The target is a HicA family toxin from a type II toxin-antitoxin system, and the binder is a nanobody.

Target sequence: MSKLPRGIRREKVIKAFKRAGWKVRPTRKGKRHTVMVKEGEQAILSIPRHKVIKPGTLRRLLEDAGLTIEEFLELCR

Starting binder sequence: QLQLVESGGGLVQAGGSMRLSCAASRNIYRYLMGWHRQAPGKQRELVAKILYELIDYADSVKGRFTISRDNTKNTVYLQMNSLKVEDTAVYYCAAEDLRHNLSYWGQGTQVTVSS

Predicted starting complex, target first:
Amino acid sequence: MSKLPRGIRREKVIKAFKRAGWKVRPTRKGKRHTVMVKEGEQAILSIPRHKVIKPGTLRRLLEDAGLTIEEFLELCR
Amino acid sequence: QLQLVESGGGLVQAGGSMRLSCAASRNIYRYLMGWHRQAPGKQRELVAKILYELIDYADSVKGRFTISRDNTKNTVYLQMNSLKVEDTAVYYCAAEDLRHNLSYWGQGTQVTVSS
Repeated sequence: MSKLPRGIRREKVIKAFKRAGWKVRPTRKGKRHTVMVKEGEQAILSIPRHKVIKPGTLRRLLEDAGLTIEEFLELCR
Repeated sequence: QLQLVESGGGLVQAGGSMRLSCAASRNIYRYLMGWHRQAPGKQRELVAKILYELIDYADSVKGRFTISRDNTKNTVYLQMNSLKVEDTAVYYCAAEDLRHNLSYWGQGTQVTVSS
């Protein structure tokens, strides 16, 4: 049984989603979040600009991406 | 259960090429797929792995080996180029279901590189 990290660096989260096939999409000026999309997926990922991503935010992102915590942790290695 | 069958091994001269295949009995998209090898008297080592777009190689094979996957055929490949005598081993296909913490292995295929 794997647990969500208490906090994880934003860069590591984005890297893991890239490894899962998500791409960063250009956003409008002044936006404080990074948007990621994946071909064939209806959902988008909206990643806050905080340096550290809190567990609740990560859980929502994983649900939107269709990834389990176990898959996510492998993609972070 | 998931069944894995390796094929494509055999005898090859140093400097040559060989392609291994691993056919899975069902869809492998969400499995961490990998190739491992074990030479006589040595520990089994990871050679290459693939999960979604994540691909990693052992340092000893980088630039010479390429792992790839065809999800429509439920098959993983290992293209081995510039083969060396030290690549001689039994090569095993492995699948890890990270969602359920389960691992599956094929029976292995012998690769012999002669000088």

The target's site combines helical residues (Lys18 to Ala20, Glu70, Glu71, Glu74, Leu75) with loop residues (Gly21, Lys38, Gly66 to Thr68, Arg77). Numbering is sequential along each chain and follows no antibody scheme.

All structures and binding effects here are computed, not measured. Each design edits the running best, initially the starting binder, and its edits are dropped unless it takes over that role.

## Design 1

Problem: Is L32R+E53Y tolerated without loss of predicted affinity?

Solution: No, predicted affinity falls. Arg32 in CDR1 adds a salt bridge to target Glu74, while Tyr53 in CDR2 keeps the backbone hydrogen bond to target Arg19 and packs more widely. These added contacts do not explain the loss.

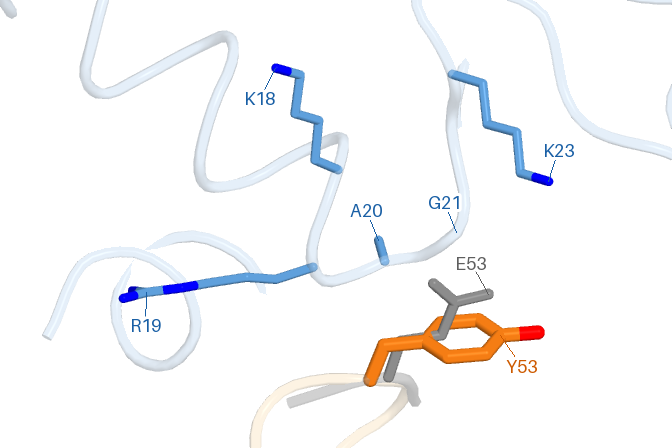
E53Y near target Arg19, Ala20 and Gly21, with the old side chain gray, the new one orange and target residues blue. Throughout, dashed lines are the polar contacts of just the one model drawn; the text goes by what most predictions agree on, which may be fewer bonds.

## Design 2

Problem: Is Y52R worth making?

Solution: Probably not; binding is predicted to fall. Tyr52 in CDR2 rests against target Ala20, Leu67, Glu71 and Leu75. Arginine trades that packing for a salt bridge to Glu71 and a hydrogen bond to target Gly66, and nearby target Lys38 may repel it.

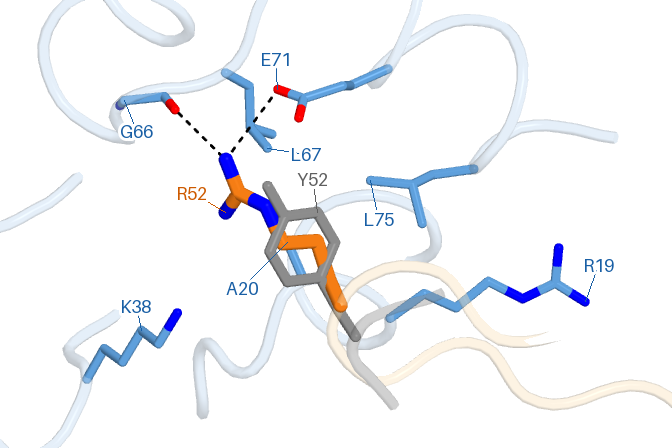
Y52R with target Ala20, Lys38, Gly66 and Glu71.

## Design 3

Problem: Is predicted binding diminished in the L98Q+R99K variant?

Solution: Yes, it is modelled as weaker. These CDR3 positions leave target Glu74 and Thr68, respectively, and both settle against target Glu70. Either shift could be responsible.

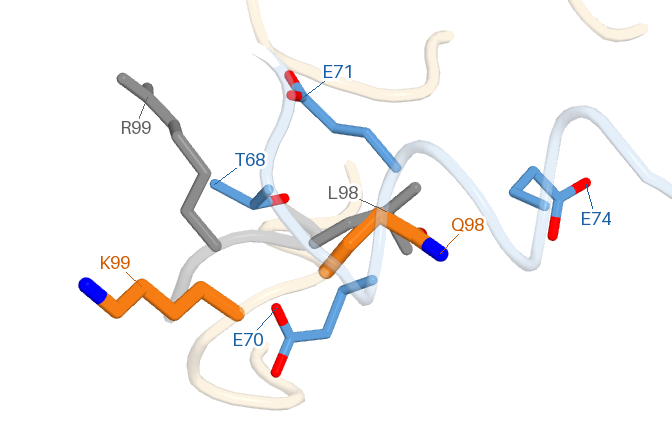
L98Q+R99K with target Thr68, Glu70 and Glu74.

## Design 4

Problem: Does predicted affinity hold up under L32T+Y52N?

Solution: No, a large loss is predicted, and the binder cannot be placed reliably. The smaller, polar side chains may fail to replace the packing of Leu32 on target Glu74 and of Tyr52 around target Ala20.

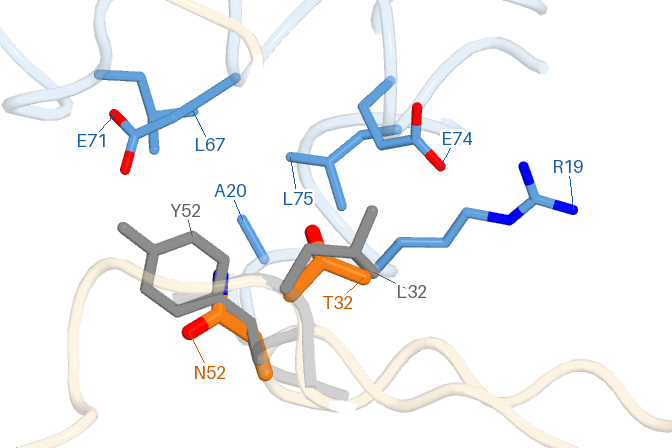
L32T+Y52N laid onto the earlier pose, near target Ala20, Glu71 and Glu74.

## Design 5

Problem: Would L32H+L51K be worthwhile?

Solution: Probably not; binding is expected to drop sharply. Both leucines touch target Glu74, and Leu51 in CDR2 also meets target Leu75. The new pose is uncertain, but polar replacements plausibly spoil this packing.

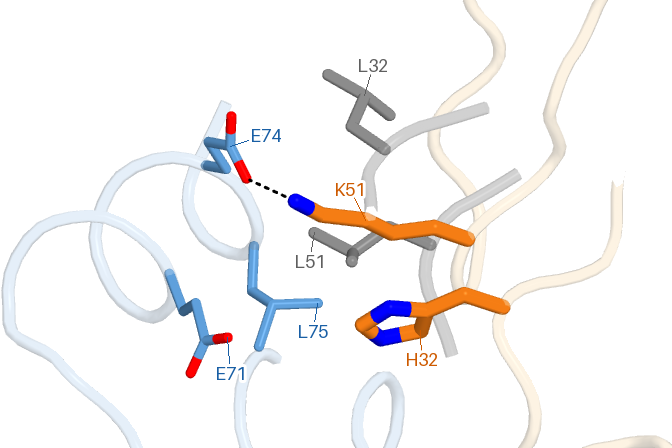
L32H+L51K with target Glu71, Glu74 and Leu75.

## Design 6

Problem: Does R30N diminish predicted binding?

Solution: Yes, computed binding weakens. Arg30 in CDR1 hydrogen-bonds to the backbone of target Gly66 and forms a salt bridge with target Glu71, which the short, neutral asparagine only grazes. Binder Arg99 takes over both interactions, apparently without making up the loss, while binder Tyr52 loses its hydrogen bond to Glu71.

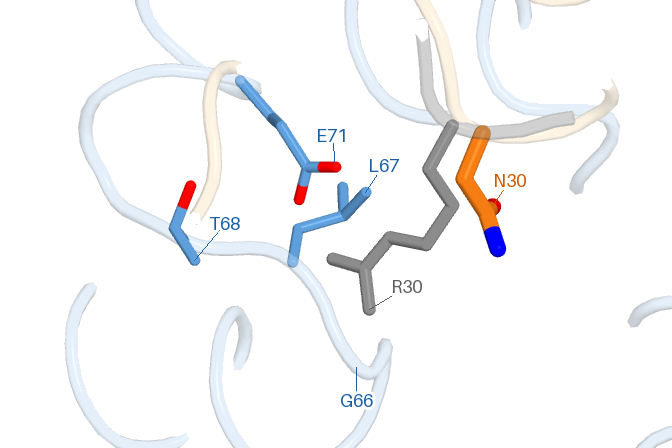
R30N with target Gly66, Thr68 and Glu71.

## Design 7

Problem: Is Y52L tolerated without loss of predicted affinity?

Solution: Yes, and predicted affinity even improves, making this the running best. Leu52 keeps only the contact with target Ala20, giving up tyrosine's other packing and its hydrogen bond to target Glu71. A compact nonpolar side chain may fit more comfortably, though the contacts alone do not explain the gain.

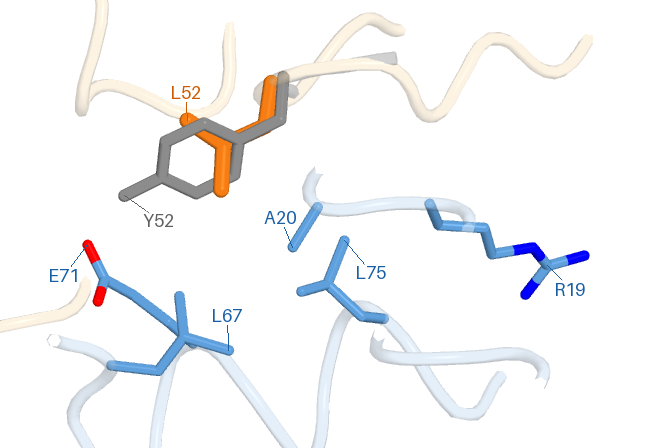
Y52L with target Ala20, Leu67, Glu71 and Leu75.

## Design 8

Problem: Is R30Y worth making?

Solution: Probably not; binding is predicted to fall steeply, and no dependable pose emerges. Tyrosine lacks the positive charge that pairs Arg30 with target Glu71, a likely cause.

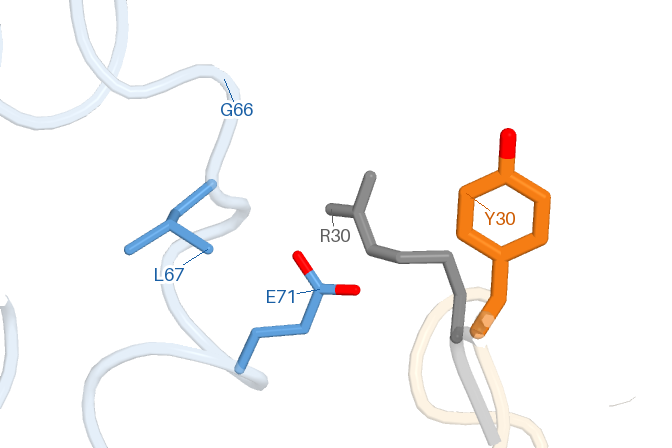
R30Y laid onto the earlier pose, near target Gly66 and Glu71.

## Design 9

Problem: Is predicted binding diminished in the K49R+L98I variant?

Solution: Yes, it is modelled as far weaker. Arg49 in CDR2 retains lysine's salt bridge to target Glu74 but lies near the positive target Arg77. Ile98 extends its packing from Glu74 to target Glu70 and Glu71. Repulsion or isoleucine's different branching may hurt; this design cannot separate them.

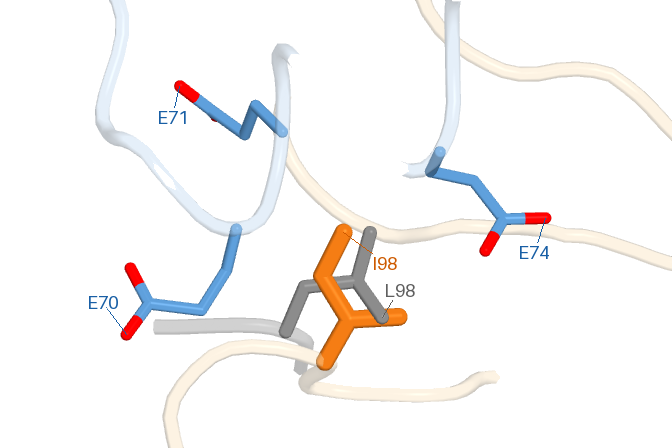
L98I with target Glu70, Glu71 and Glu74.

## Design 10

Problem: Does predicted affinity hold up under R30I?

Solution: No, much of the predicted affinity is lost, and the pose is unresolved. Isoleucine's side chain can neither hydrogen-bond to target Gly66 nor pair with target Glu71. Like asparagine and tyrosine, it seems to lack the needed combination of reach and charge.

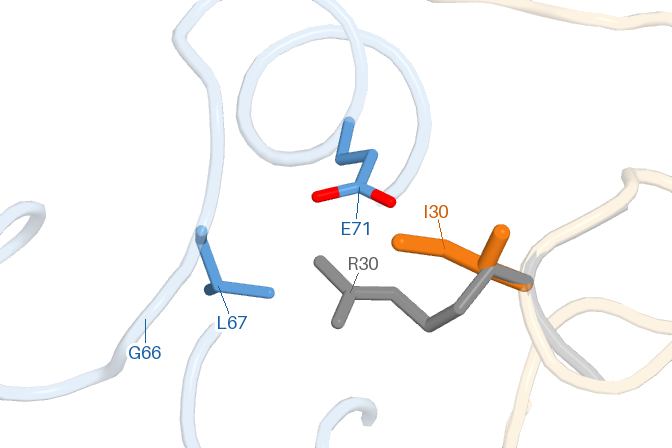
R30I laid onto the earlier pose, near target Gly66 and Glu71.

## Design 11

Problem: Would Y29P be worthwhile?

Solution: Not for binding; little change is expected. Tyr29 in CDR1 only brushes target Lys38, and proline makes no lasting contact. Elsewhere, binder Leu54 loses its backbone hydrogen bond to target Arg19, perhaps offset by new CDR3 contacts with target Gly66 and Glu71.

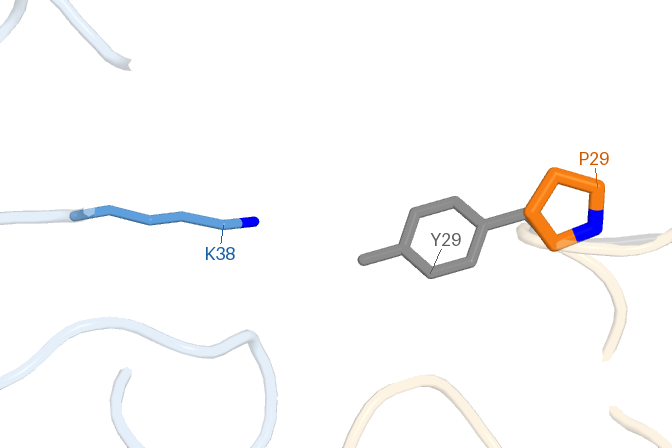
Y29P beside target Lys38.

## Design 12

Problem: Does L51F diminish predicted binding?

Solution: No, predicted binding is enhanced, and L51F joins Y52L in the running best. Phe51 keeps leucine's contacts with target Glu74 and Leu75 and also reaches target Glu71, suggesting that the broad ring covers this helix better. Binder Tyr29, Leu98 and Arg99 also gain contacts with target Lys38, Glu71 and Gly66, respectively.

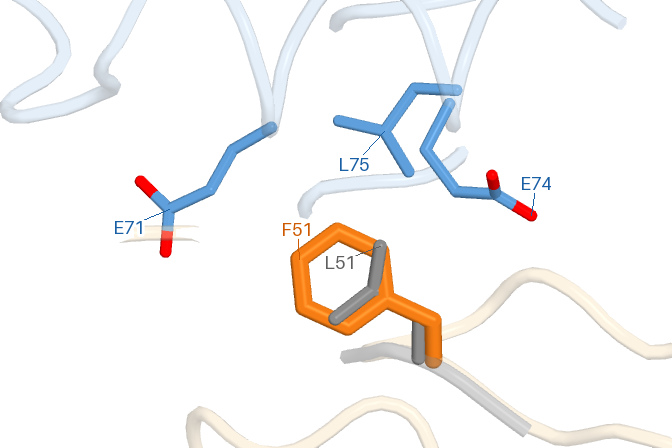
L51F with target Glu71, Glu74 and Leu75.

## Design 13

Problem: Is L52N+R99Y tolerated without loss of predicted affinity?

Solution: No, the predicted loss is large, with no trustworthy pose. The edits remove both the leucine against target Ala20 and the arginine paired with target Glu71. Asparagine may suit that nonpolar spot poorly, but it has only been tried alongside other edits.

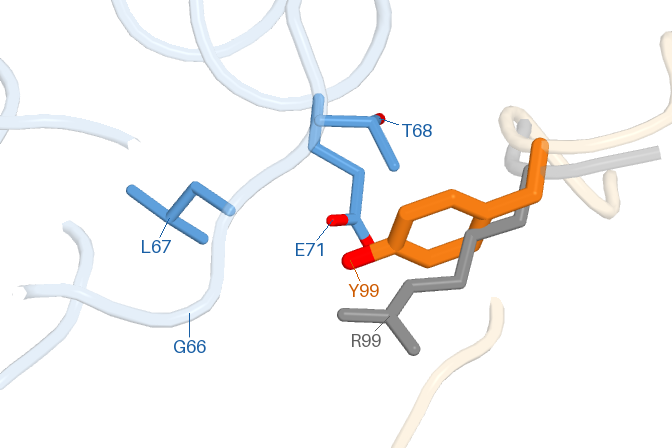
R99Y laid onto the earlier pose, near target Gly66, Thr68 and Glu71.

## Design 14

Problem: Is K49W+R99Q worth making?

Solution: Probably not; far weaker binding is predicted, and the binder's placement is uncertain. Neither new side chain can keep the salt bridges to target Glu74 and Glu71, and tryptophan's bulk may add a further cost.

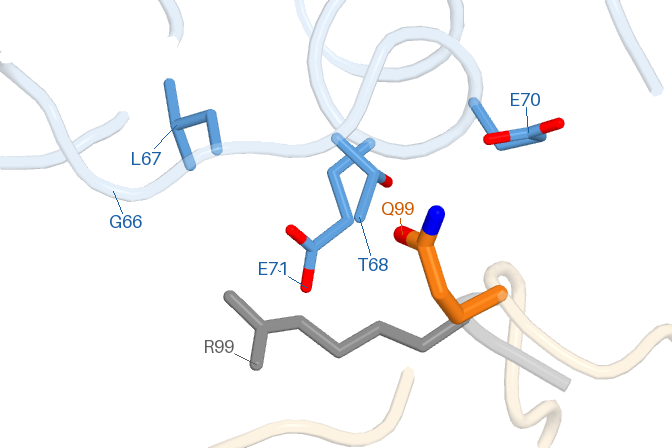
R99Q laid onto the earlier pose, near target Gly66, Thr68 and Glu71.

## Design 15

Problem: Is predicted binding diminished in the Y31L variant?

Solution: No, it is computed to be about the same. Neither side chain at this CDR1 position touches the target consistently, which probably explains the tolerance. Tyr31 stays.

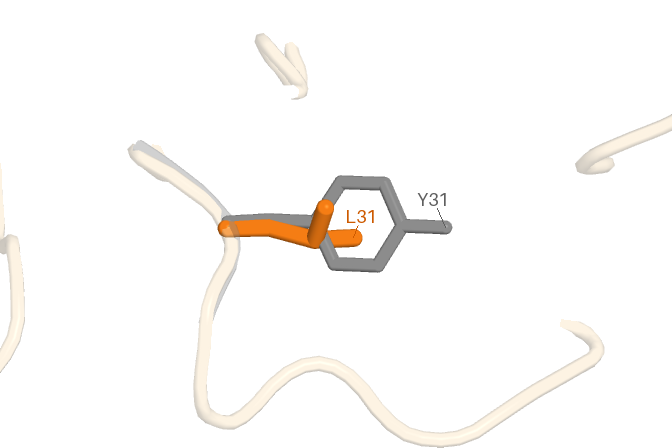
Y31L, with no target residue close enough to draw.

## Design 16

Problem: Does predicted affinity hold up under R99K?

Solution: Yes, predicted affinity is essentially unchanged, and Arg99 stays. Lysine still leans on target Thr68 but loses the bonds to target Gly66 and Glu71, so these seem dispensable here. That points toward L98Q as the liability in Design 3, although the surrounding sequence differs.

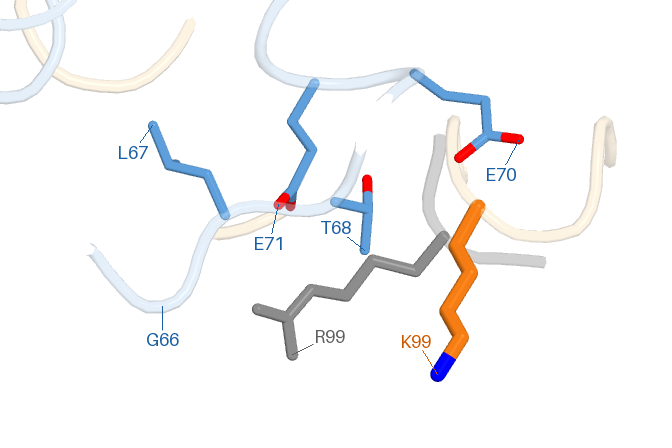
R99K with target Gly66, Thr68 and Glu71.

## Design 17

Problem: Would L54G+N101G be worthwhile?

Solution: Probably, yes. A gain in binding is predicted, and both edits enter the running best. Gly54 in CDR2 gives up packing against target Arg19 and Leu75 but restores the backbone hydrogen bond to Arg19. Binder Asp56 gains a salt bridge to Arg19 while nearing the like-charged target Glu74. Removing leucine may make room for these bonds. Position 101 in CDR3 has no stable target contact before or after, but could contribute indirectly.

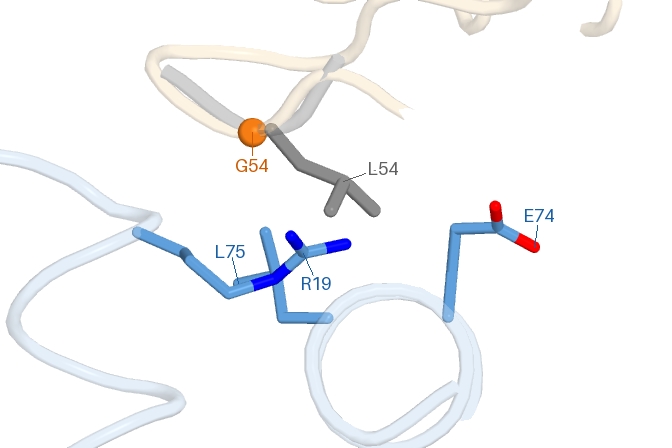
L54G with target Arg19, Glu74 and Leu75.

## Design 18

Problem: Does L52S+G54R diminish predicted binding?

Solution: Yes, modelled binding is greatly diminished, and no reliable pose is found. Serine offers target Ala20 little nonpolar surface, while arginine may crowd or repel target Arg19.

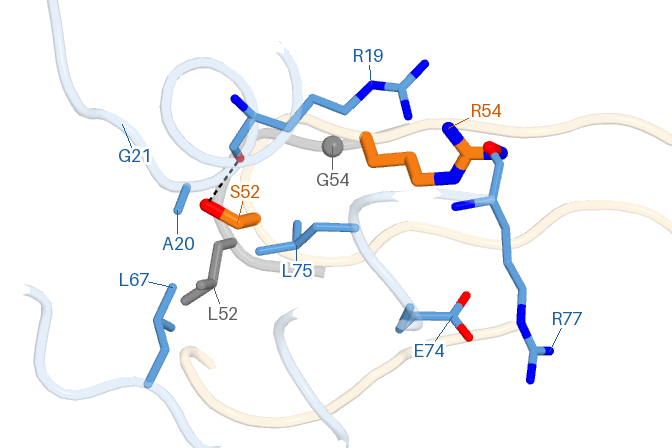
L52S+G54R near target Arg19, Ala20 and Leu75.

## What this target wants

The overall best is Design 17, carrying L51F+Y52L+L54G+N101G. It is predicted to bind far better than the start, with a confidently modelled interface.

Final sequence: QLQLVESGGGLVQAGGSMRLSCAASRNIYRYLMGWHRQAPGKQRELVAKIFLEGIDYADSVKGRFTISRDNTKNTVYLQMNSLKVEDTAVYYCAAEDLRHGLSYWGQGTQVTVSS

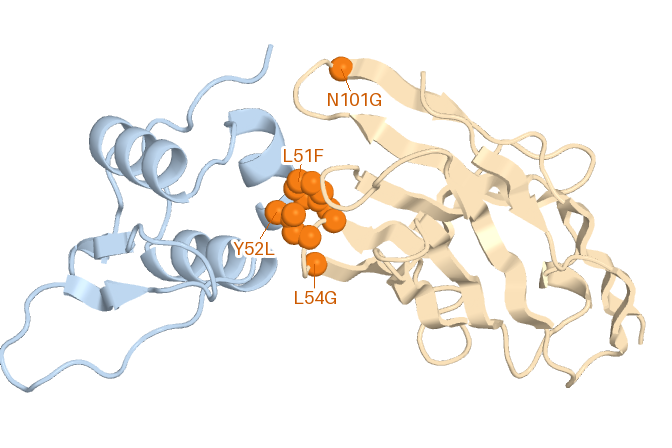
The final complex, with the target pale blue, the binder pale orange and side chains that differ from the start as orange spheres.

The predictions favor positive charges facing the target's acidic helix: binder Arg30 at Glu71 and, on evidence from paired edits only, binder Lys49 at Glu74. They also favor nonpolar packing, with the binder's aromatic Phe51 across that helix, its Leu32 and Leu98 alongside, and its compact Leu52 on target Ala20. In the best model, target Arg19 is held by the backbones of binder Glu53 and Gly54 and the charge of binder Asp56.

The binder's Y29P, Y31L and R99K edits appear neutral. The predictions argue against replacing binder Arg30 or putting arginine at position 52. More tentatively, since these edits come in pairs, they discourage small polar residues at binder position 52, polar replacements at 32, 51 and 98, larger side chains at 49, and a bulky positive residue at 54.